# Minibinder design against a bacterial CheW-like domain-containing protein

Target sequence: MDVAAQPQQSIHLIEIPTDRLPLLVPSATIAEVVNVGELSPLPLAPPWVLGVIGWRTKAVVVVSFEALLAGAITMPGPRSKIIVFYPLPGADDGGFFGVLSTRDPQPHVIDSNSDLVPNAAGAVESDYVAATVKLREKTLLIPDMGALKTVFYP

Starting binder sequence: RTTDKYKDLRDEKIEVLKAKLAGSGDPEKAEEKLKRYEDFFDDVLQILIMIDPGDDEEAIAKWLERMFGFAEAQLDDDDDEDKKKKKKKKK

All structures and outcomes here are computed predictions, and none has been measured in the lab.

1. The first step makes P53L/R66S in the starting binder, the initial reference. Binder Pro53, in the loop between helices 2 and 3, rests on target Leu44, while Arg66 in helix 3 grazes target Ser40 and Pro41. The predicted effect is negative, and the reference stays. The variant cannot be placed reliably on the target, so its contacts offer no explanation.

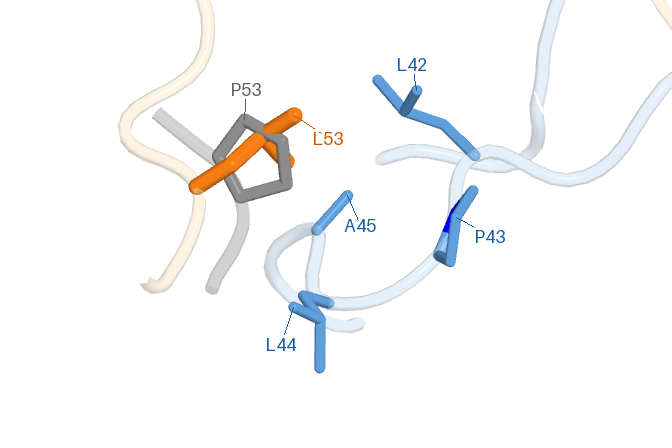
P53L near target Leu42, Pro43, Leu44 and Ala45, with the old side chain gray, the new one orange and target residues blue. Only one of the repeated predictions is pictured each time, with dashes for its possible hydrogen bonds; only those that persist from model to model count as bonds in the text.

2. F70W/Q74R changes helix 3, where Phe70 lies against target Gly54 and Gln74 has no stable partner. The predicted effect is positive, and this design becomes the reference. Trp70 keeps the Gly54 contact and adds packing and a hydrogen bond with target Glu38, while Arg74 brushes target Gly54 and Arg56. Tryptophan's larger ring and NH donor may suit this partly polar patch, though neither substitution is tested alone.

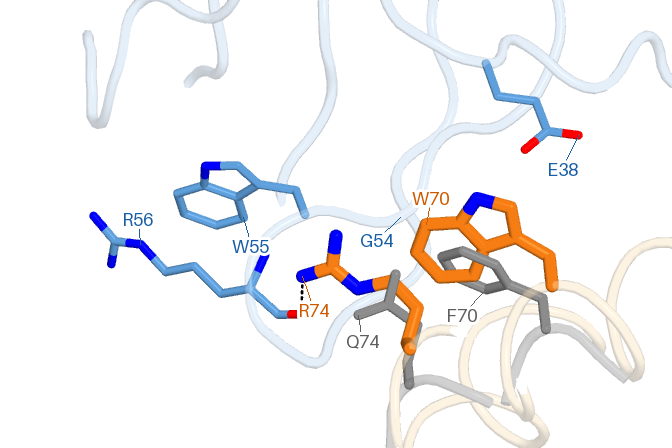
F70W/Q74R with target Glu38, Gly54, Trp55 and Arg56.

3. Q46H/I51R/P53M alters helix 2 and the loop. Binder Gln46 just reaches target Asp93, Ile51 sits against target Leu42, Ala45 and Val49, and Pro53 meets target Leu42 and Leu44. The predicted effect is strongly negative, so the set is dropped. No dependable pose emerges. Putting a charged arginine among nonpolar side chains is one plausible cause.

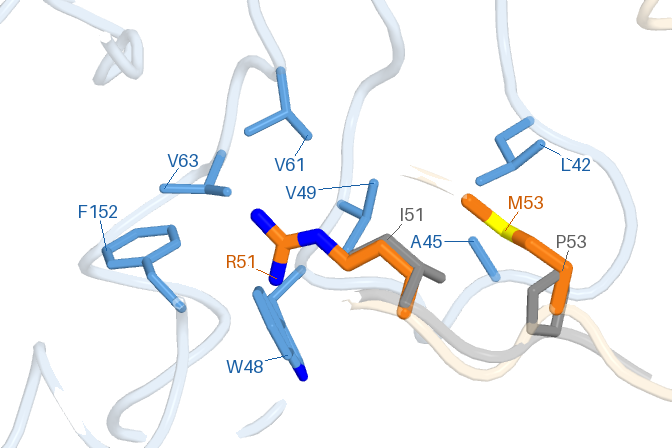
I51R/P53M laid onto the reference pose, with target Leu42, Ala45, Trp48, Val49, Val61, Val63 and Phe152.

4. F40H/I51V/D56V replaces Phe40, which lies along target Lys58 and Ala59 from helix 2, and two loop residues: Ile51 in its nonpolar patch and Asp56 beside target Leu44. This step has a strongly negative predicted effect and is discarded. The variant's placement is uncertain. A more polar ring at 40 and a shorter side chain at 51 could both weaken hydrophobic packing.

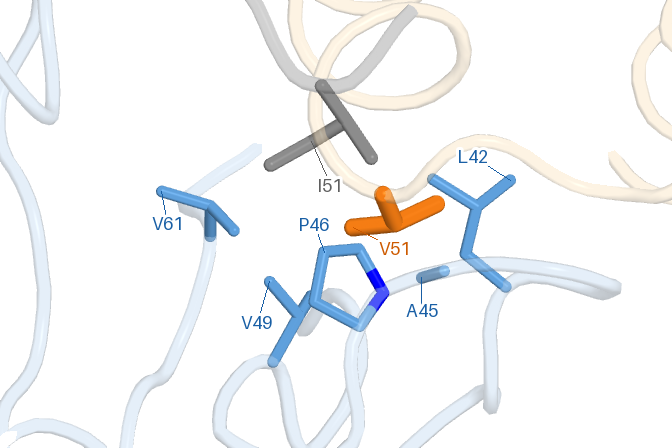
I51V overlaid on the reference pose, with target Leu42, Ala45, Pro46, Val49 and Val61.

5. In F41L/Q46R/D52K, binder Gln46 starts in marginal contact with target Asp93, while Phe41 in helix 2 and Asp52 in the loop have no lasting contact. The predicted effect is strongly positive, and all three substitutions enter the reference. Arg46 forms a salt bridge with target Asp93 and a hydrogen bond to the backbone of target Gly94. Elsewhere, Trp70 gains target Ser40 and Met67 loses target Val52. Leu41 and Lys52 find no stable partners, so the new charge pair is the likeliest explanation, although it is not isolated.

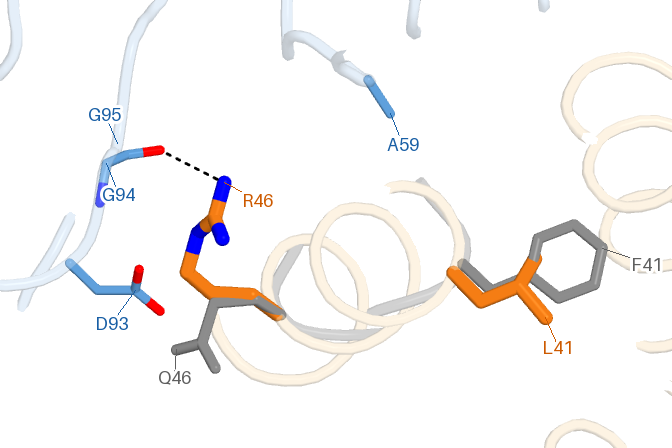
Q46R and F41L with target Ala59, Asp93, Gly94 and Gly95.

6. F40L/D56G removes the binder ring lying on target Lys58 and Ala59 and the loop side chain touching target Leu44. With a strongly negative predicted effect, the pair is not kept. Leu40 reaches only Lys58, and Gly56 has no stable contact. Binder Arg36 loses target Thr57, Trp63 its hydrogen bond to target Ser40, and Trp70 its packing against target Glu38, despite some new packing from helix 3. The smaller residues may let the binder settle differently.

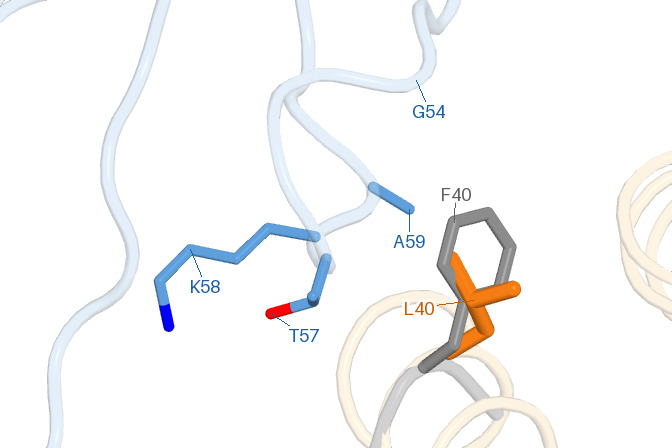
F40L with target Gly54, Thr57, Lys58 and Ala59.

7. E31A/M50L/W63F spans two helices. In helix 2, Glu31 has no regular partner and Met50 touches target Phe152. In helix 3, Trp63 covers target Leu42, Pro43 and Val52 and hydrogen bonds to target Ser40 and the Pro41 backbone. The predicted effect is strongly negative, leaving the reference unchanged. Leu50 meets target Phe152, Tyr153 and Pro154. Phe63 keeps the packing but neither hydrogen bond, and binder Trp70 loses packing against target Glu38, Ser40 and Val52. The missing indole NH may help position helix 3.

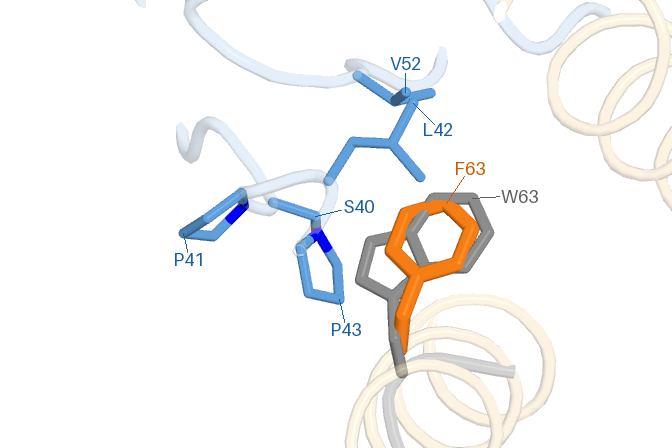
W63F with target Ser40, Pro41, Leu42, Pro43 and Val52.

8. D4E/R36L/M50L involves Asp4 in helix 1, which has no stable contact, Arg36 in helix 2 against target Thr57, and Met50 against target Phe152. Here too the predicted effect is strongly negative, and nothing carries forward. Leu36 still touches Thr57, Leu50 touches target Phe152 and Tyr153, and Glu4 gains no partner. These modest differences do not explain so large a drop.

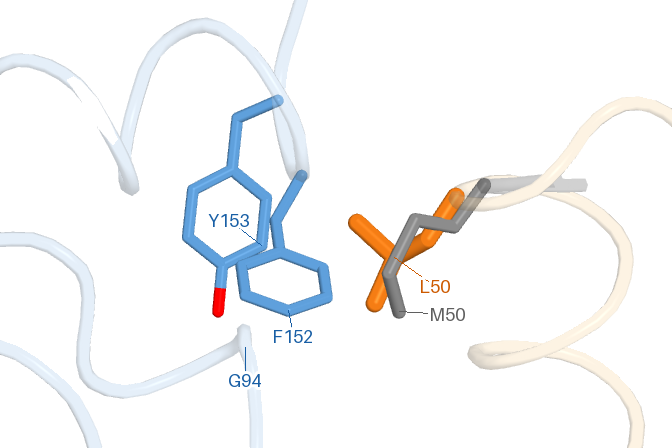
M50L with target Gly94, Phe152 and Tyr153.

9. M50L/R74W changes Met50, next to target Phe152, and Arg74, which in the reference hydrogen bonds to the backbones of target Gly54 and Arg56. The predicted effect is negative, and the reference holds. Leu50 now meets target Val61, while Trp74 rests on target Gly54 and Thr57 without those hydrogen bonds. Binder Ile47 gains target Leu42, and Ile51 loses target Ala45. Losing the backbone bonds may contribute, but the two substitutions cannot be separated.

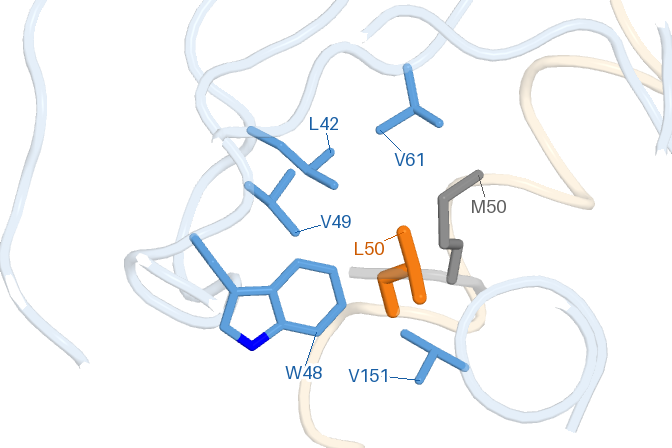
M50L with the old binder laid onto the new pose, showing target Leu42, Trp48, Val49, Val61 and Val151.

10. M50L/W63F repeats step 7 without E31A, again replacing the methionine on target Phe152 and the tryptophan bonded to target Ser40 and Pro41. The pair is rejected with a strongly negative predicted effect. Leu50 only skims the target's C-terminal residues, Phe63 lacks both hydrogen bonds, and Trp70 loses the same packing as before while gaining target Trp55. The decline therefore does not require E31A, and altered seating of helix 3 remains a plausible reason.

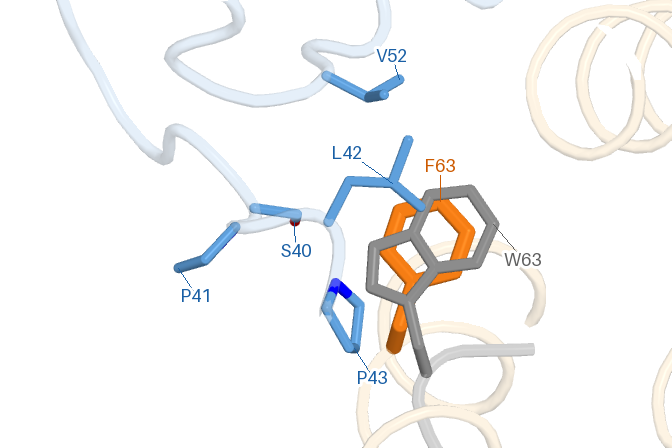
W63F beside target Ser40, Pro41, Leu42, Pro43 and Val52.

11. D43P/R46H/R66M changes three polar contacts. Asp43 in helix 2 touches target Lys58 and hydrogen bonds to the target Ala59 backbone, Arg46 engages target Asp93 and Gly94, and Arg66 hydrogen bonds to target Ser40. The predicted effect is strongly negative, and the reference stays. There is no reliable pose to inspect. Proline could distort the helix, and neither histidine nor methionine is likely to reproduce arginine's polar interactions.

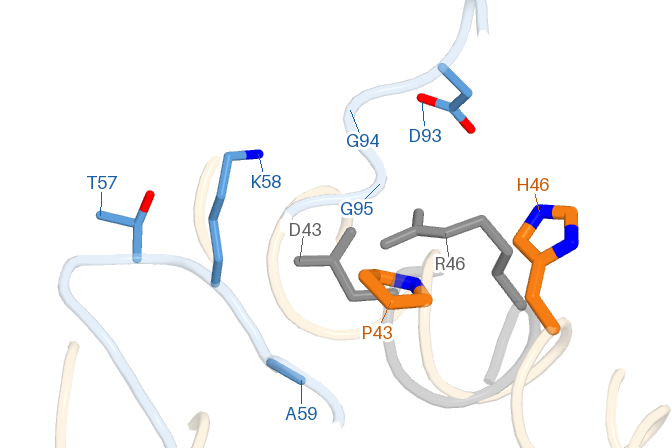
R46H and D43P laid onto the reference pose, with target Thr57, Lys58, Ala59, Asp93, Gly94 and Gly95.

12. R36L/I49K lies within helix 2, where Arg36 touches target Thr57 and Ile49 has no consistent contact. This step has a positive predicted effect and becomes the reference. Leu36 retains Thr57, and Lys49 forms a salt bridge with target Asp93. Binder Arg46 gains target Gly95, Ile51 gains target Leu44, and the Lys52 backbone hydrogen bonds to that of Leu44. Added positive charge near Asp93 probably helps, though R36L may share in the result.

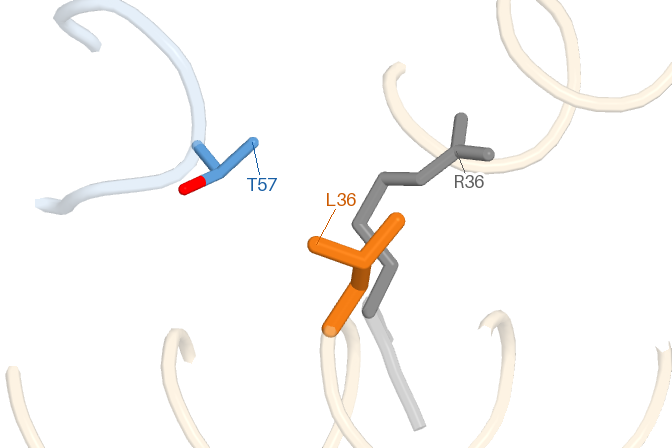
R36L with target Thr57.

13. M50W/R66H acts on Met50, now nestled among target Trp48, Val61, Phe152 and Pro154, and Arg66, now in a salt bridge with target Glu38. The predicted effect is negative, so neither substitution is kept. Trp50 adds target Val49 and Val63 but leaves Pro154, His66 only grazes target Glu38 and Ser40, and binder Ala59 loses target Pro43. The lost salt bridge, the bulkier ring at 50, or both may be responsible.

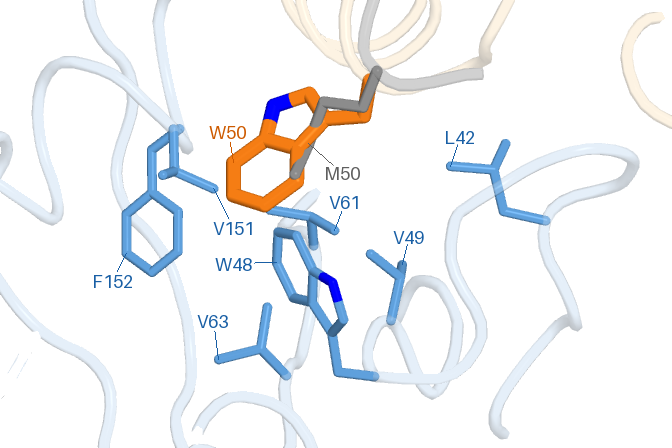
M50W with target Leu42, Trp48, Val49, Val61, Val63, Val151 and Phe152.

14. D43E/W70Y replaces the aspartate bonded to the target Ala59 backbone and the tryptophan spread over target Glu38, Ser40, Val52, Ile53 and Gly54. A strongly negative predicted effect leaves the reference in place. Glu43 touches Ala59 without the hydrogen bond, and Tyr70 keeps only Gly54. Binder Ile47 loses target Val60 and Lys52 its backbone bond, while Met67 regains target Val52. Both substitutions are conservative, which suggests that exact length or ring shape matters at one or both sites.

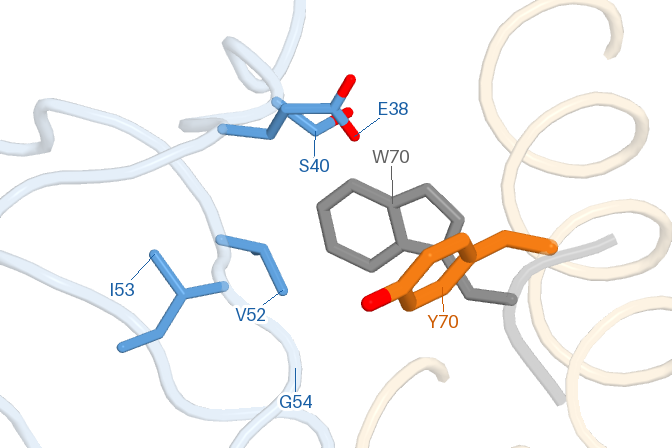
W70Y with target Glu38, Ser40, Val52, Ile53 and Gly54.

15. M50L/R66K revisits Met50 in the target's nonpolar patch around Phe152, and Arg66, paired with target Glu38. The predicted effect is about neutral, and the reference is retained. Leu50 keeps target Val61, Phe152 and Pro154 but not Trp48, while Lys66 preserves the salt bridge and touches target Ser40. Either positive side chain seems to serve at 66. Leucine appears tolerable at 50 here, which cautions against blaming it alone for earlier declines.

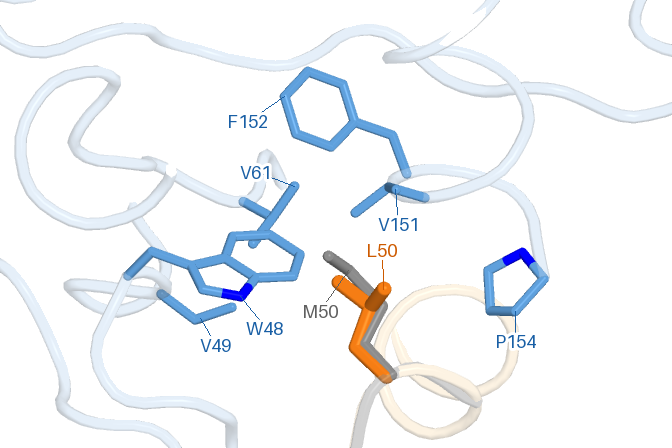
M50L with target Trp48, Val49, Val61, Val151, Phe152 and Pro154.

16. I51V/D55A/W63F changes Ile51, which touches target Leu42, Leu44 and Ala45, the loop residue Asp55, which has no stable partner, and Trp63, bonded to target Ser40 and Pro41. The predicted effect is negative, and the set is dropped. Val51 no longer reaches Ala45, Phe63 again packs without hydrogen bonding, and binder Ile60 loses target Leu44. Thinner loop packing and the missing ring donor may both contribute.

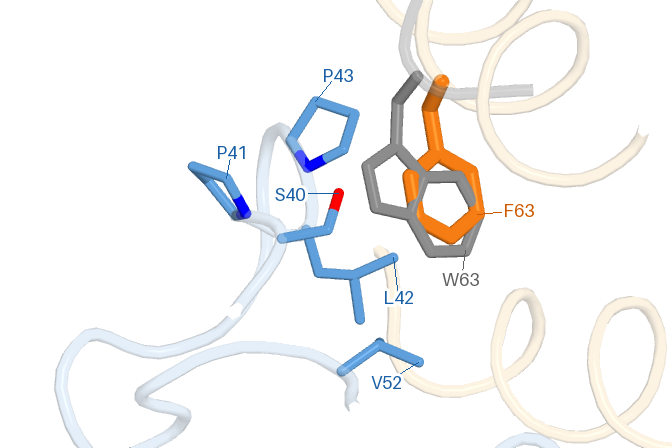
W63F among target Ser40, Pro41, Leu42, Pro43 and Val52.

The best design overall is the reference from step 12, carrying R36L/F41L/Q46R/I49K/D52K/F70W/Q74R. Relative to the start, the predicted effect is strongly positive, and the interface is modelled with confidence.

Final binder sequence: RTTDKYKDLRDEKIEVLKAKLAGSGDPEKAEEKLKLYEDFLDDVLRILKMIKPGDDEEAIAKWLERMFGWAEARLDDDDDEDKKKKKKKKK

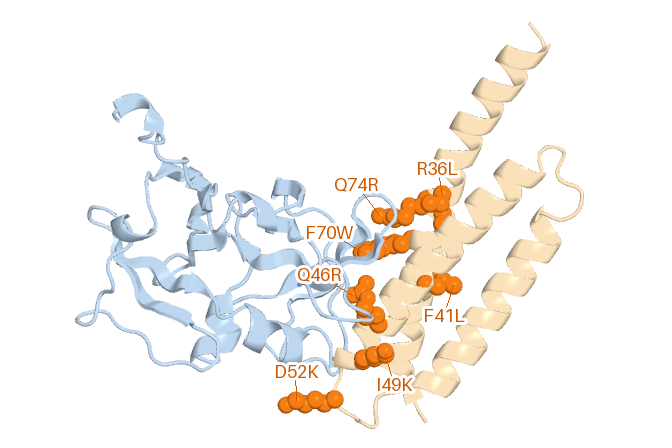
The final complex, with the target pale blue, the binder pale orange and side chains that differ from the start as orange spheres.

The predictions favor a binder with a nonpolar center flanked by precise polar contacts, although every step combines substitutions, so preferences at single positions are inferences. Binder Ile47, Met50 and Ile51 cover the target's hydrophobic surface around Leu42, Val52, Val61 and Phe152. Along helix 2, an aromatic Phe40 lies on target Lys58 and Ala59, and a short Asp43 bonds to the Ala59 backbone. In helix 3, tryptophan is favored at both 63, for packing plus hydrogen bonds to target Ser40 and Pro41, and 70, for broad coverage around target Glu38 and Gly54.

Long, positive side chains are favored at the edges: Arg46 and Lys49 by the target's Asp93 loop, with Lys49 holding the final salt bridge, arginine or lysine at 66 opposite target Glu38, and Arg74 at the backbone of target Arg56. The predictions argue against charge or a shorter side chain at 51, smaller residues at 40, smaller rings at 63 and 70, proline or glutamate at 43, and loss of positive charge at 46, 66 or 74.